# Side-chain choices for a minibinder against a Nocardia recombinase domain

A surface that mixes exposed hydrophobic groups, open loop backbone and charged side chains posed a threefold problem: a binder had to cover the first, offer hydrogen bonds to the second and accommodate the third. Here that surface belonged to a Nocardia protein containing a resolvase/invertase-type recombinase catalytic domain, and the binder was a helical minibinder of 90 residues.

Target sequence: MNGLSMVARRPLARRGETEPAFPPGVLFLSVAGFTTADNAAGGREPIKIGLQREAGYRTALQRGIGIVKEFVEIGASANSLRTRPALRRLLAYLGAHPEISHVIFPGTHRFARTRQHAALLNQHFTRLNVLILIAGPDPHLGVSTRTKGGRL

Starting binder sequence: MSEEERALAELKKEIIKEFRKKLSELKKEFEELVKSGKATAEALKALKRKALIVMHEAARASASQGLDADEVIAEFYEFIKRVEKELRKQ

Structure prediction before any mutation:
């Protein structure tokens, strides 16, 4: 027991549990555009961006991820990198900051709308050694009875 | 530059100063835990979580208010890495 492995590691978790880590990450927020409700509200951001931000930071806290930067995409089609300048900036940022290990996306449809685009993005993130997370829904946010008239 | 733009710039400087003050207080708390021999795994986990919450507040403020907080966020991240290193010794 004192032999080989004991010298190495007083790991935080004594029963072989993974040592808690503090991985740095970035938050990607993405909507297809402003809705009629967004325009009526007159805010600087689409309402969904705020909801995605809340879910993203909640996910980061649950996973022990330190969000160091946000990237916001408004109005871009999730079909290709050519049409997604904010996503290209995120990829460039990850290339310049190899310590970043996670990206949180707001949903699979804002990650990629086609299998081909998803495969391309997964190839990029794998090459960059970055894990992709999809922000988990707020358990209360998905219940229509809570926000039936105003949430969507 | 208008009076409104100058007032906003000063407000942003004050917000950054407050984040740095919070970081300084967290650093003092960390040093006290280590110095007093009270840097248990639970105390360090609590300190790490507290610091992470404030760092995320700074990231959120940077995005929502046009605040240039990149430097202070990096300072928080480096501090949290120090806390995590101490935690791994447990």
């Amino acid at each position: 027991m004192n032999g080989l492995s004991m010298v190495a590691r007083r790991p935080l978790a004594r029963r072989g549990e993974t040592e808690p880590a503090f991985p740095p990450g970035v938050l990607f927020l993405s909507v297809a555009g402003f809705t009629t409700a967004d325009n009526a509200a007159g805010g600087r951001e689409p309402i969904k961006i705020g909801l995605q931000r809340e879910a993203g930071y909640r996910t980061a806290l649950q996973r022990g991820i330190g969000i160091v930067k946000e990237f916001v995409e408004i109005g871009a089609s999730a079909n290709s990198l050519r049409t997604r300048p904010a996503l290209r900036r995120l990829l460039a940022y990850l290339g310049a900051h190899p310590e970043i290990s996670h990206v949180i996306f707001p949903g699979t449809h804002r990650f990629a709308r086609t299998r081909q685009h998803a495969a391309l993005l997964n190839q990029h993130f794998t090459r960059l050694n970055v894990l992709i997370l999809i922000a988990g829904p707020d358990p209360h946010l998905g219940v229509s009875t809570r926000t039936k008239g105003g949430r969507l | 530059m208008s009076e409104e733009e100058r007032a906003l710039a000063e407000l942003k400087k004050e917000i950054i100063k407050e984040f740095r003050k919070k970081l300084s207080e967290l650093k003092k708390e960390f040093e006290e835990l280590v110095k007093s021999g009270k840097a248990t795994a639970e105390a360090l986990k609590a300190l790490k979580r507290k610091a992470l919450i404030v760092m995320h507040e700074a990231a959120r403020a940077s995005a929502s208010q046009g605040l240039d907080a990149d430097e202070v966020i990096a300072e928080f991240y480096e501090f949290i890495k120090r806390v995590e290193k101490e935690l791994r010794k447990q």

All structures and binding effects described here were computed, not measured. In each round, a script mutated the best binder so far, called the baseline.

## 1. Ala59 to Ile

Ala59, on binder helix 2, grazed target Tyr57, Ile67 and Glu70. Versus the baseline, the Ile variant was predicted to be the weaker binder. It had no reliable pose; a branched side chain may have crowded this spot.

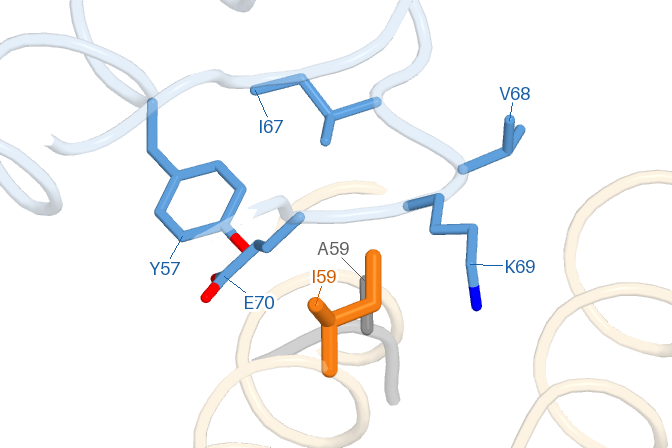
Ala59 to Ile near target Tyr57, Ile67 and Glu70, with the old side chain gray, the new one orange and target residues blue. Dashes in these pictures mark polar contacts in a single prediction; the text goes by what most predictions agree on, which may be fewer bonds.

## 2. Ile73 to Lys

Ile73, on binder helix 3, rested against target Val68. For the Lys variant, predicted affinity fell relative to the baseline. Its placement was uncertain, but replacing a hydrophobic partner for valine with a charge was plausibly costly.

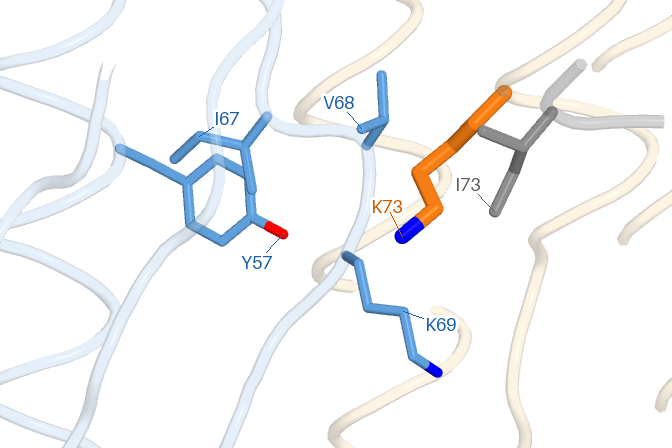
Ile73 to Lys beside target Val68 and Lys69.

## 3. Ala63 to Leu

Ala63, on binder helix 2, touched target Glu70. The Leu variant's computed affinity was lower than the baseline's. No dependable pose emerged, and leucine's branched shape may have fitted poorly beside the glutamate.

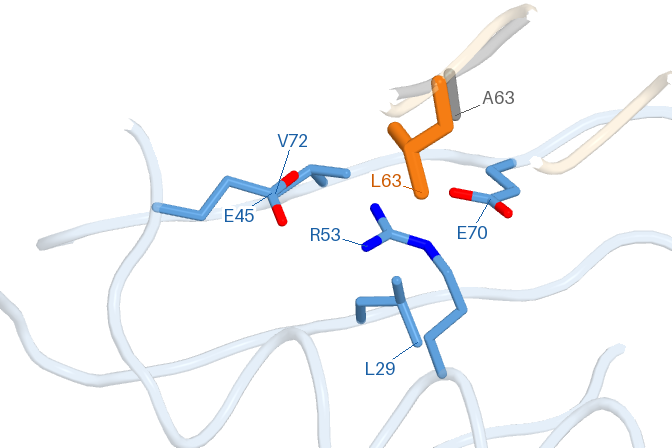
Ala63 to Leu, overlaid on the earlier pose near target Arg53 and Glu70.

## 4. Ile80 to Val, Lys81 to Arg and Glu84 to Gln

On binder helix 3, Ile80 lay against target Phe22, Lys81 brushed the same ring, and Glu84 met target Ala21. This variant was predicted to be a far stronger binder and became the baseline.

Val80 contacted target Ala21 and Phe22, Arg81 grazed that alanine, and Gln84 hydrogen-bonded to the backbone of target Glu19. An amide can donate a hydrogen bond where a carboxylate cannot, which may have suited this loop, but no mutation was tested separately.

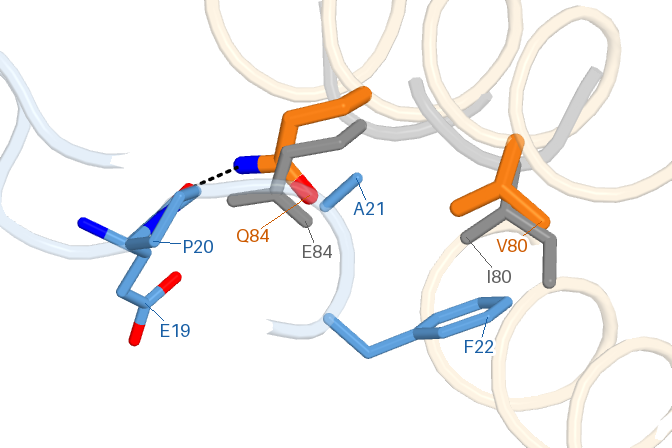
Glu84 to Gln and Ile80 to Val near target Glu19, Ala21 and Phe22, with the old binder overlaid on the new pose.

## 5. Arg60 to Lys

Arg60, on binder helix 2, leaned on target Arg53 and Tyr57. With Lys, modelled affinity rose, and the mutation was carried forward.

Lys60 kept both contacts and added a salt bridge to target Glu54, while binder His56 lost touch with target Gly66. The shorter side chain probably placed its charge better for the glutamate.

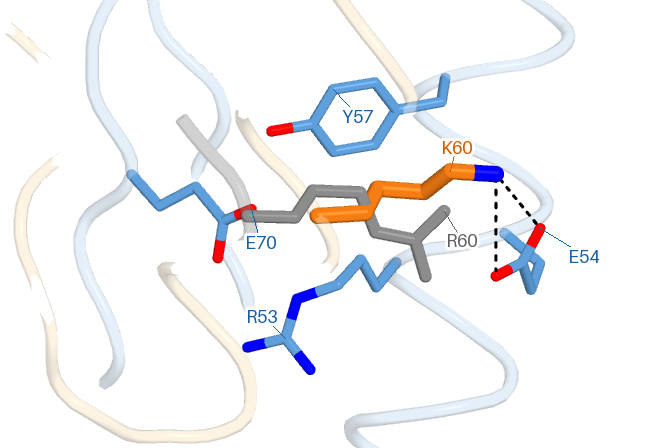
Arg60 to Lys among target Arg53, Glu54 and Tyr57.

## 6. Ala63 to His, Tyr77 to Glu and Val80 to Tyr

Binder Ala63 touched target Glu70. On helix 3, Tyr77 contacted target Phe22 and Val68 and hydrogen-bonded to the Phe22 backbone, while Val80 covered target Ala21 and Phe22. Expected affinity was far lower than the baseline's.

The pose shifted. His63 hydrogen-bonded to target Arg53 and Tyr80 kept valine's partners, but Glu77 lacked the backbone bond and the Val68 contact. Losing Tyr77 was a plausible cause, though not an isolated one.

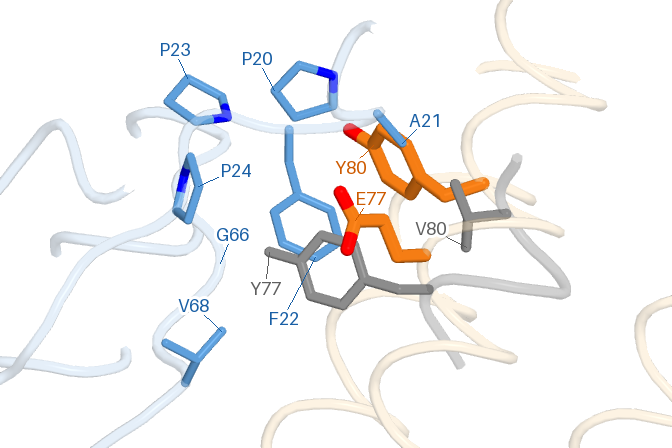
Tyr77 to Glu and Val80 to Tyr around target Ala21, Phe22 and Val68.

## 7. Lys48 to Trp

Lys48, on binder helix 2, lay against target Phe22. Versus the baseline, the Trp variant was predicted to bind far more weakly. It could not be placed reliably; perhaps a rigid indole did not fit where flexible lysine had.

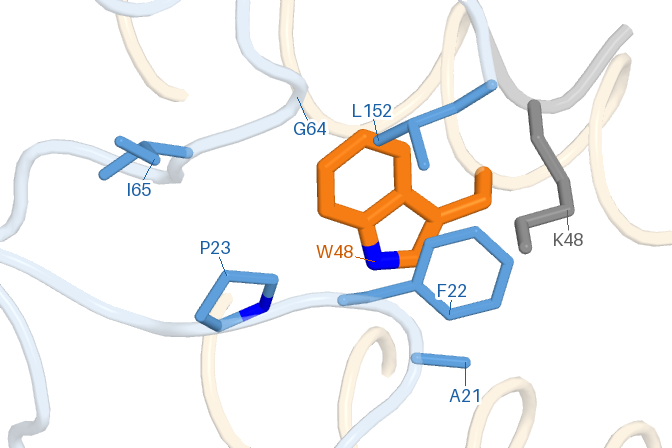
Lys48 to Trp near target Ala21, Phe22 and Pro23.

## 8. Ile53 to Trp, Met55 to Leu and Tyr77 to Glu

On binder helix 2, Ile53 met target Leu61 and Met55 met target Gly66; binder Tyr77 engaged target Phe22 and Val68. Predicted affinity fell steeply relative to the baseline. No trustworthy pose explained the loss, although Tyr77 to Glu, shared with round 6, was again a suspect.

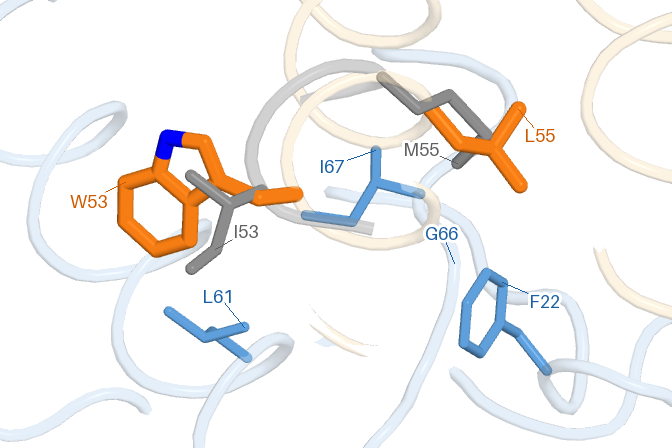
Ile53 to Trp and Met55 to Leu, overlaid on the earlier pose near target Leu61 and Gly66.

## 9. Ser64 to Asp

Ser64, on binder helix 2, made only glancing contact with target Arg44, Glu45 and Arg53. The Asp variant's computed affinity was far below the baseline's. Its pose was unresolved, but repulsion from the glutamate may have outweighed attraction to the arginines.

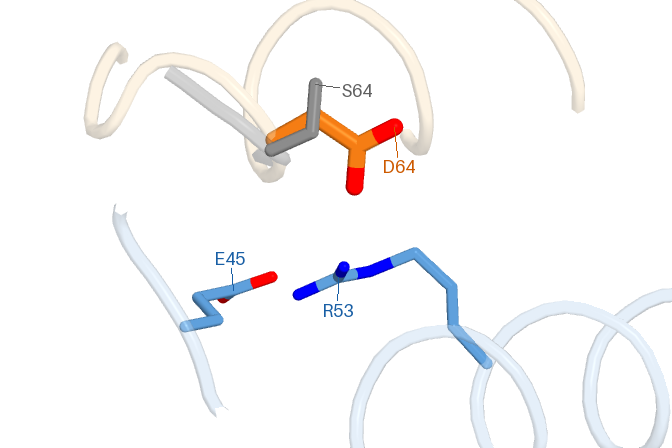
Ser64 to Asp, overlaid on the earlier pose beside target Glu45 and Arg53.

## 10. Leu52 to Ile, Lys60 to Asp and Ser64 to Trp

On binder helix 2, Leu52 nestled against target Phe22, Leu61 and Gly64, Lys60 paired with target Glu54, and Ser64 skimmed target Arg44, Glu45 and Arg53. The variant was modelled as a far weaker binder than the baseline. It had no credible pose. An aspartate facing Glu54 would likely have been repelled, but either other mutation could have contributed.

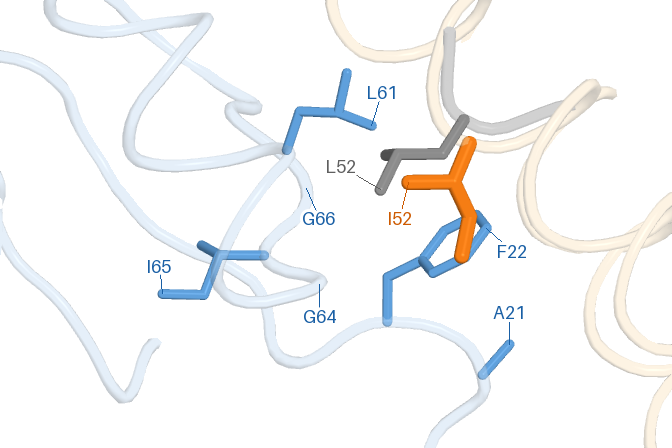
Leu52 to Ile, overlaid on the earlier pose near target Phe22, Leu61 and Gly64.

## 11. Ala59 to Leu

In this baseline, binder Ala59 rested on target Tyr57. With Leu, predicted affinity dropped sharply.

Leu59 also reached target Ile67 through Glu70, but the pose shifted and binder His56 lost its hydrogen bond to the backbone of target Ile65. Together with round 1, this suggested that bulk here displaced the helix at a cost the extra contacts could not repay.

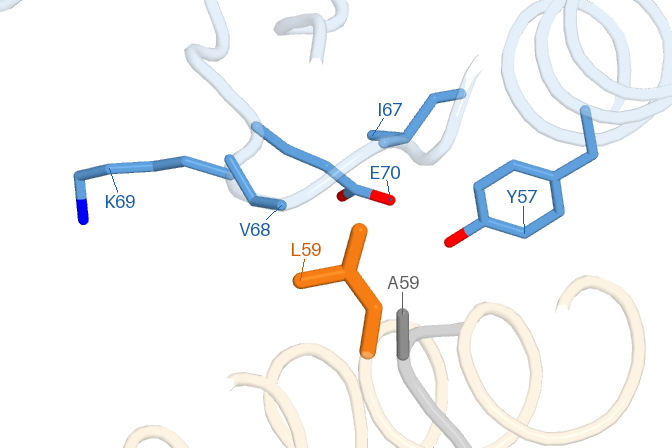
Ala59 to Leu beside target Tyr57 and Ile67 through Glu70.

## 12. Arg49 to Met, His56 to Asn and Tyr77 to Arg

On binder helix 2, Arg49 touched target Leu61, while His56 contacted target Tyr57 and Ala60 and hydrogen-bonded to the Ile65 and Ile67 backbone. Binder Tyr77 bonded to the backbone of target Phe22. Expected affinity was much lower than the baseline's.

Met49 scarcely reached Leu61, Asn56 kept the bond to Ile67 but not Ile65, and Arg77 met target Phe22 and Pro24 without a backbone bond. The missing bonds probably mattered, though their separate costs were unknown.

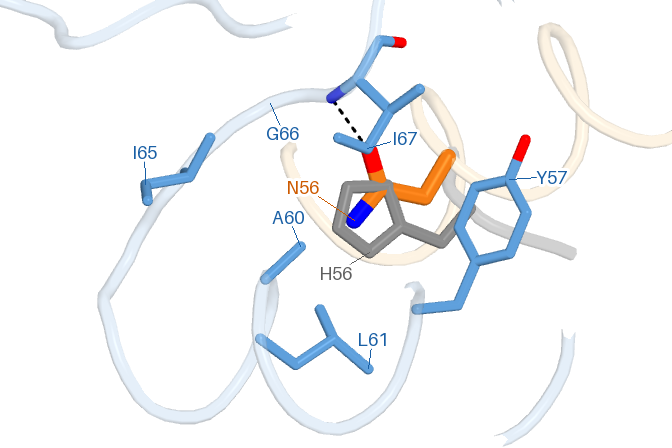
His56 to Asn near target Tyr57, Ile65 and Ile67.

## 13. Ala63 to Phe

Binder Ala63 still touched target Glu70. Versus the baseline, the Phe variant was predicted to be the stronger binder, and it was kept.

Phe63 spread across target Val68, Lys69 and Glu70. Binder Phe76 gained contact with target Phe22, while binder Ala59 and Val80 lost target Tyr57 and Ala21, respectively. A flat ring may have suited this strand better than leucine did, although leucine was tried on an earlier baseline.

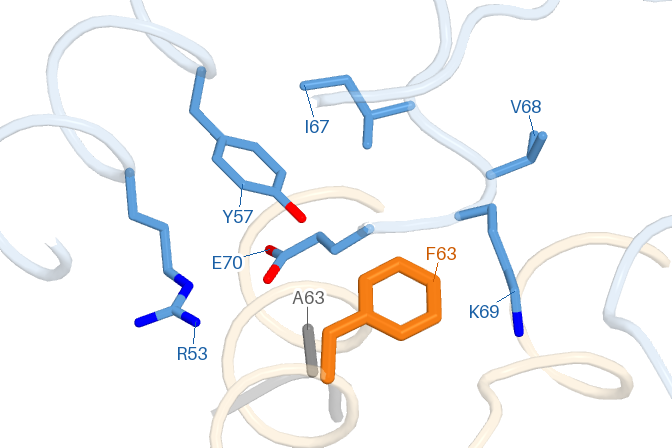
Ala63 to Phe alongside target Val68, Lys69 and Glu70.

## 14. Arg49 to Val, Lys60 to Ile and Arg81 to Gln

Binder Arg49 grazed target Phe22 and Leu61, Lys60 bridged to target Glu54, and Arg81 sat near the like charge of target Arg10. Computed affinity fell far below the baseline's. No pose was convincing; losing the salt bridge may have outweighed any relief from repulsion.

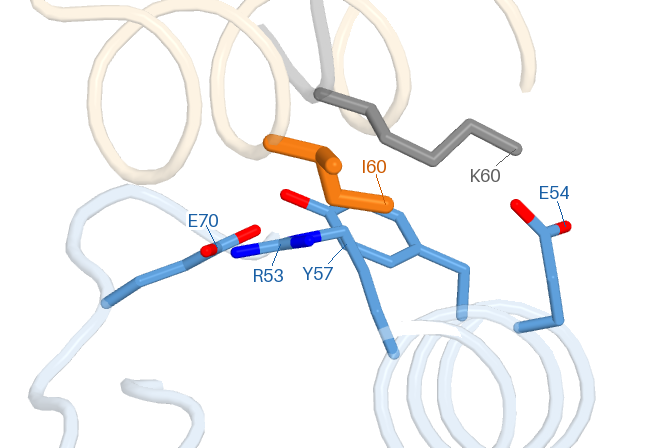
Lys60 to Ile, overlaid on the earlier pose near target Arg53, Glu54 and Tyr57.

## 15. His56 to Val, Lys60 to Tyr and Ser64 to Asp

Binder His56 bonded to the backbone of target Ile65 and Ile67, Lys60 paired with target Glu54, and Ser64 brushed target Glu45 and Arg53. Predicted affinity was far lower than the baseline's.

The binder moved to another surface, with Val56 on target Leu91 and Phe125, Tyr60 among target Leu81, Leu87, Leu121 and Phe125, and Asp64 by target Ser80. This probably reflected disruption of the original polar contacts more than a useful second site.

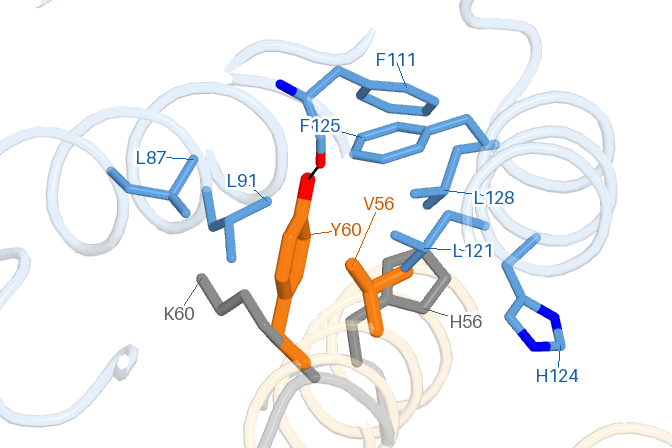
Lys60 to Tyr and His56 to Val near target Leu87, Leu91 and Phe125, with the old binder overlaid on the new pose.

## 16. Asp70 to Ser

Asp70, on binder helix 3, touched target Gly3 and hydrogen-bonded to its backbone. The Ser variant was predicted to bind far more weakly than the baseline. Its placement was unclear; short, neutral serine may have been unable to hold the target's N-terminal segment.

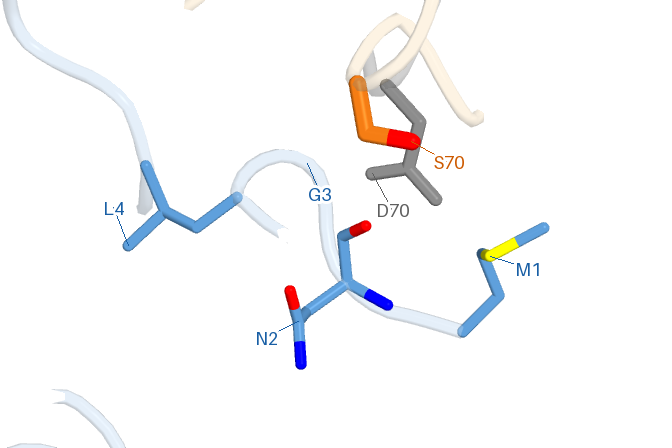
Asp70 to Ser, overlaid on the earlier pose near target Met1 through Leu4.

## The resulting design and the target's preferences

The best design came from round 13 and was predicted to bind far more strongly than the start. It carried Arg60 to Lys, Ala63 to Phe, Ile80 to Val, Lys81 to Arg and Glu84 to Gln.

Final binder sequence: MSEEERALAELKKEIIKEFRKKLSELKKEFEELVKSGKATAEALKALKRKALIVMHEAAKASFSQGLDADEVIAEFYEFVRRVQKELRKQ

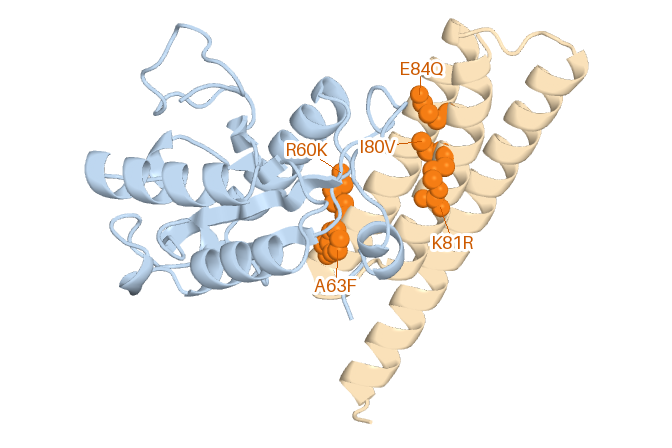
The final complex, with the target pale blue, the binder pale orange and side chains that differ from the start as orange spheres.

The predictions favored nonpolar cover for target Phe22, supplied by binder Leu52, Phe76, Tyr77, Val80 and the stem of Lys48, and for target Val68, supplied by binder Ile73 and the flat ring of Phe63. They also favored side chains able to hydrogen-bond to the target's backbone, namely binder His56, Asp70 and Tyr77, plus a lysine at binder position 60 to pair with target Glu54. The evidence for Leu52, His56, Tyr77 and Val80 came only from combined mutations, and Phe76 was never varied.

On the binder, the predictions favored keeping Ala59 small and Ser64 uncharged. They weighed against tryptophan at 48, leucine at 63, serine at 70 and lysine at 73, and against added bulk that gained contacts at the expense of backbone hydrogen bonds.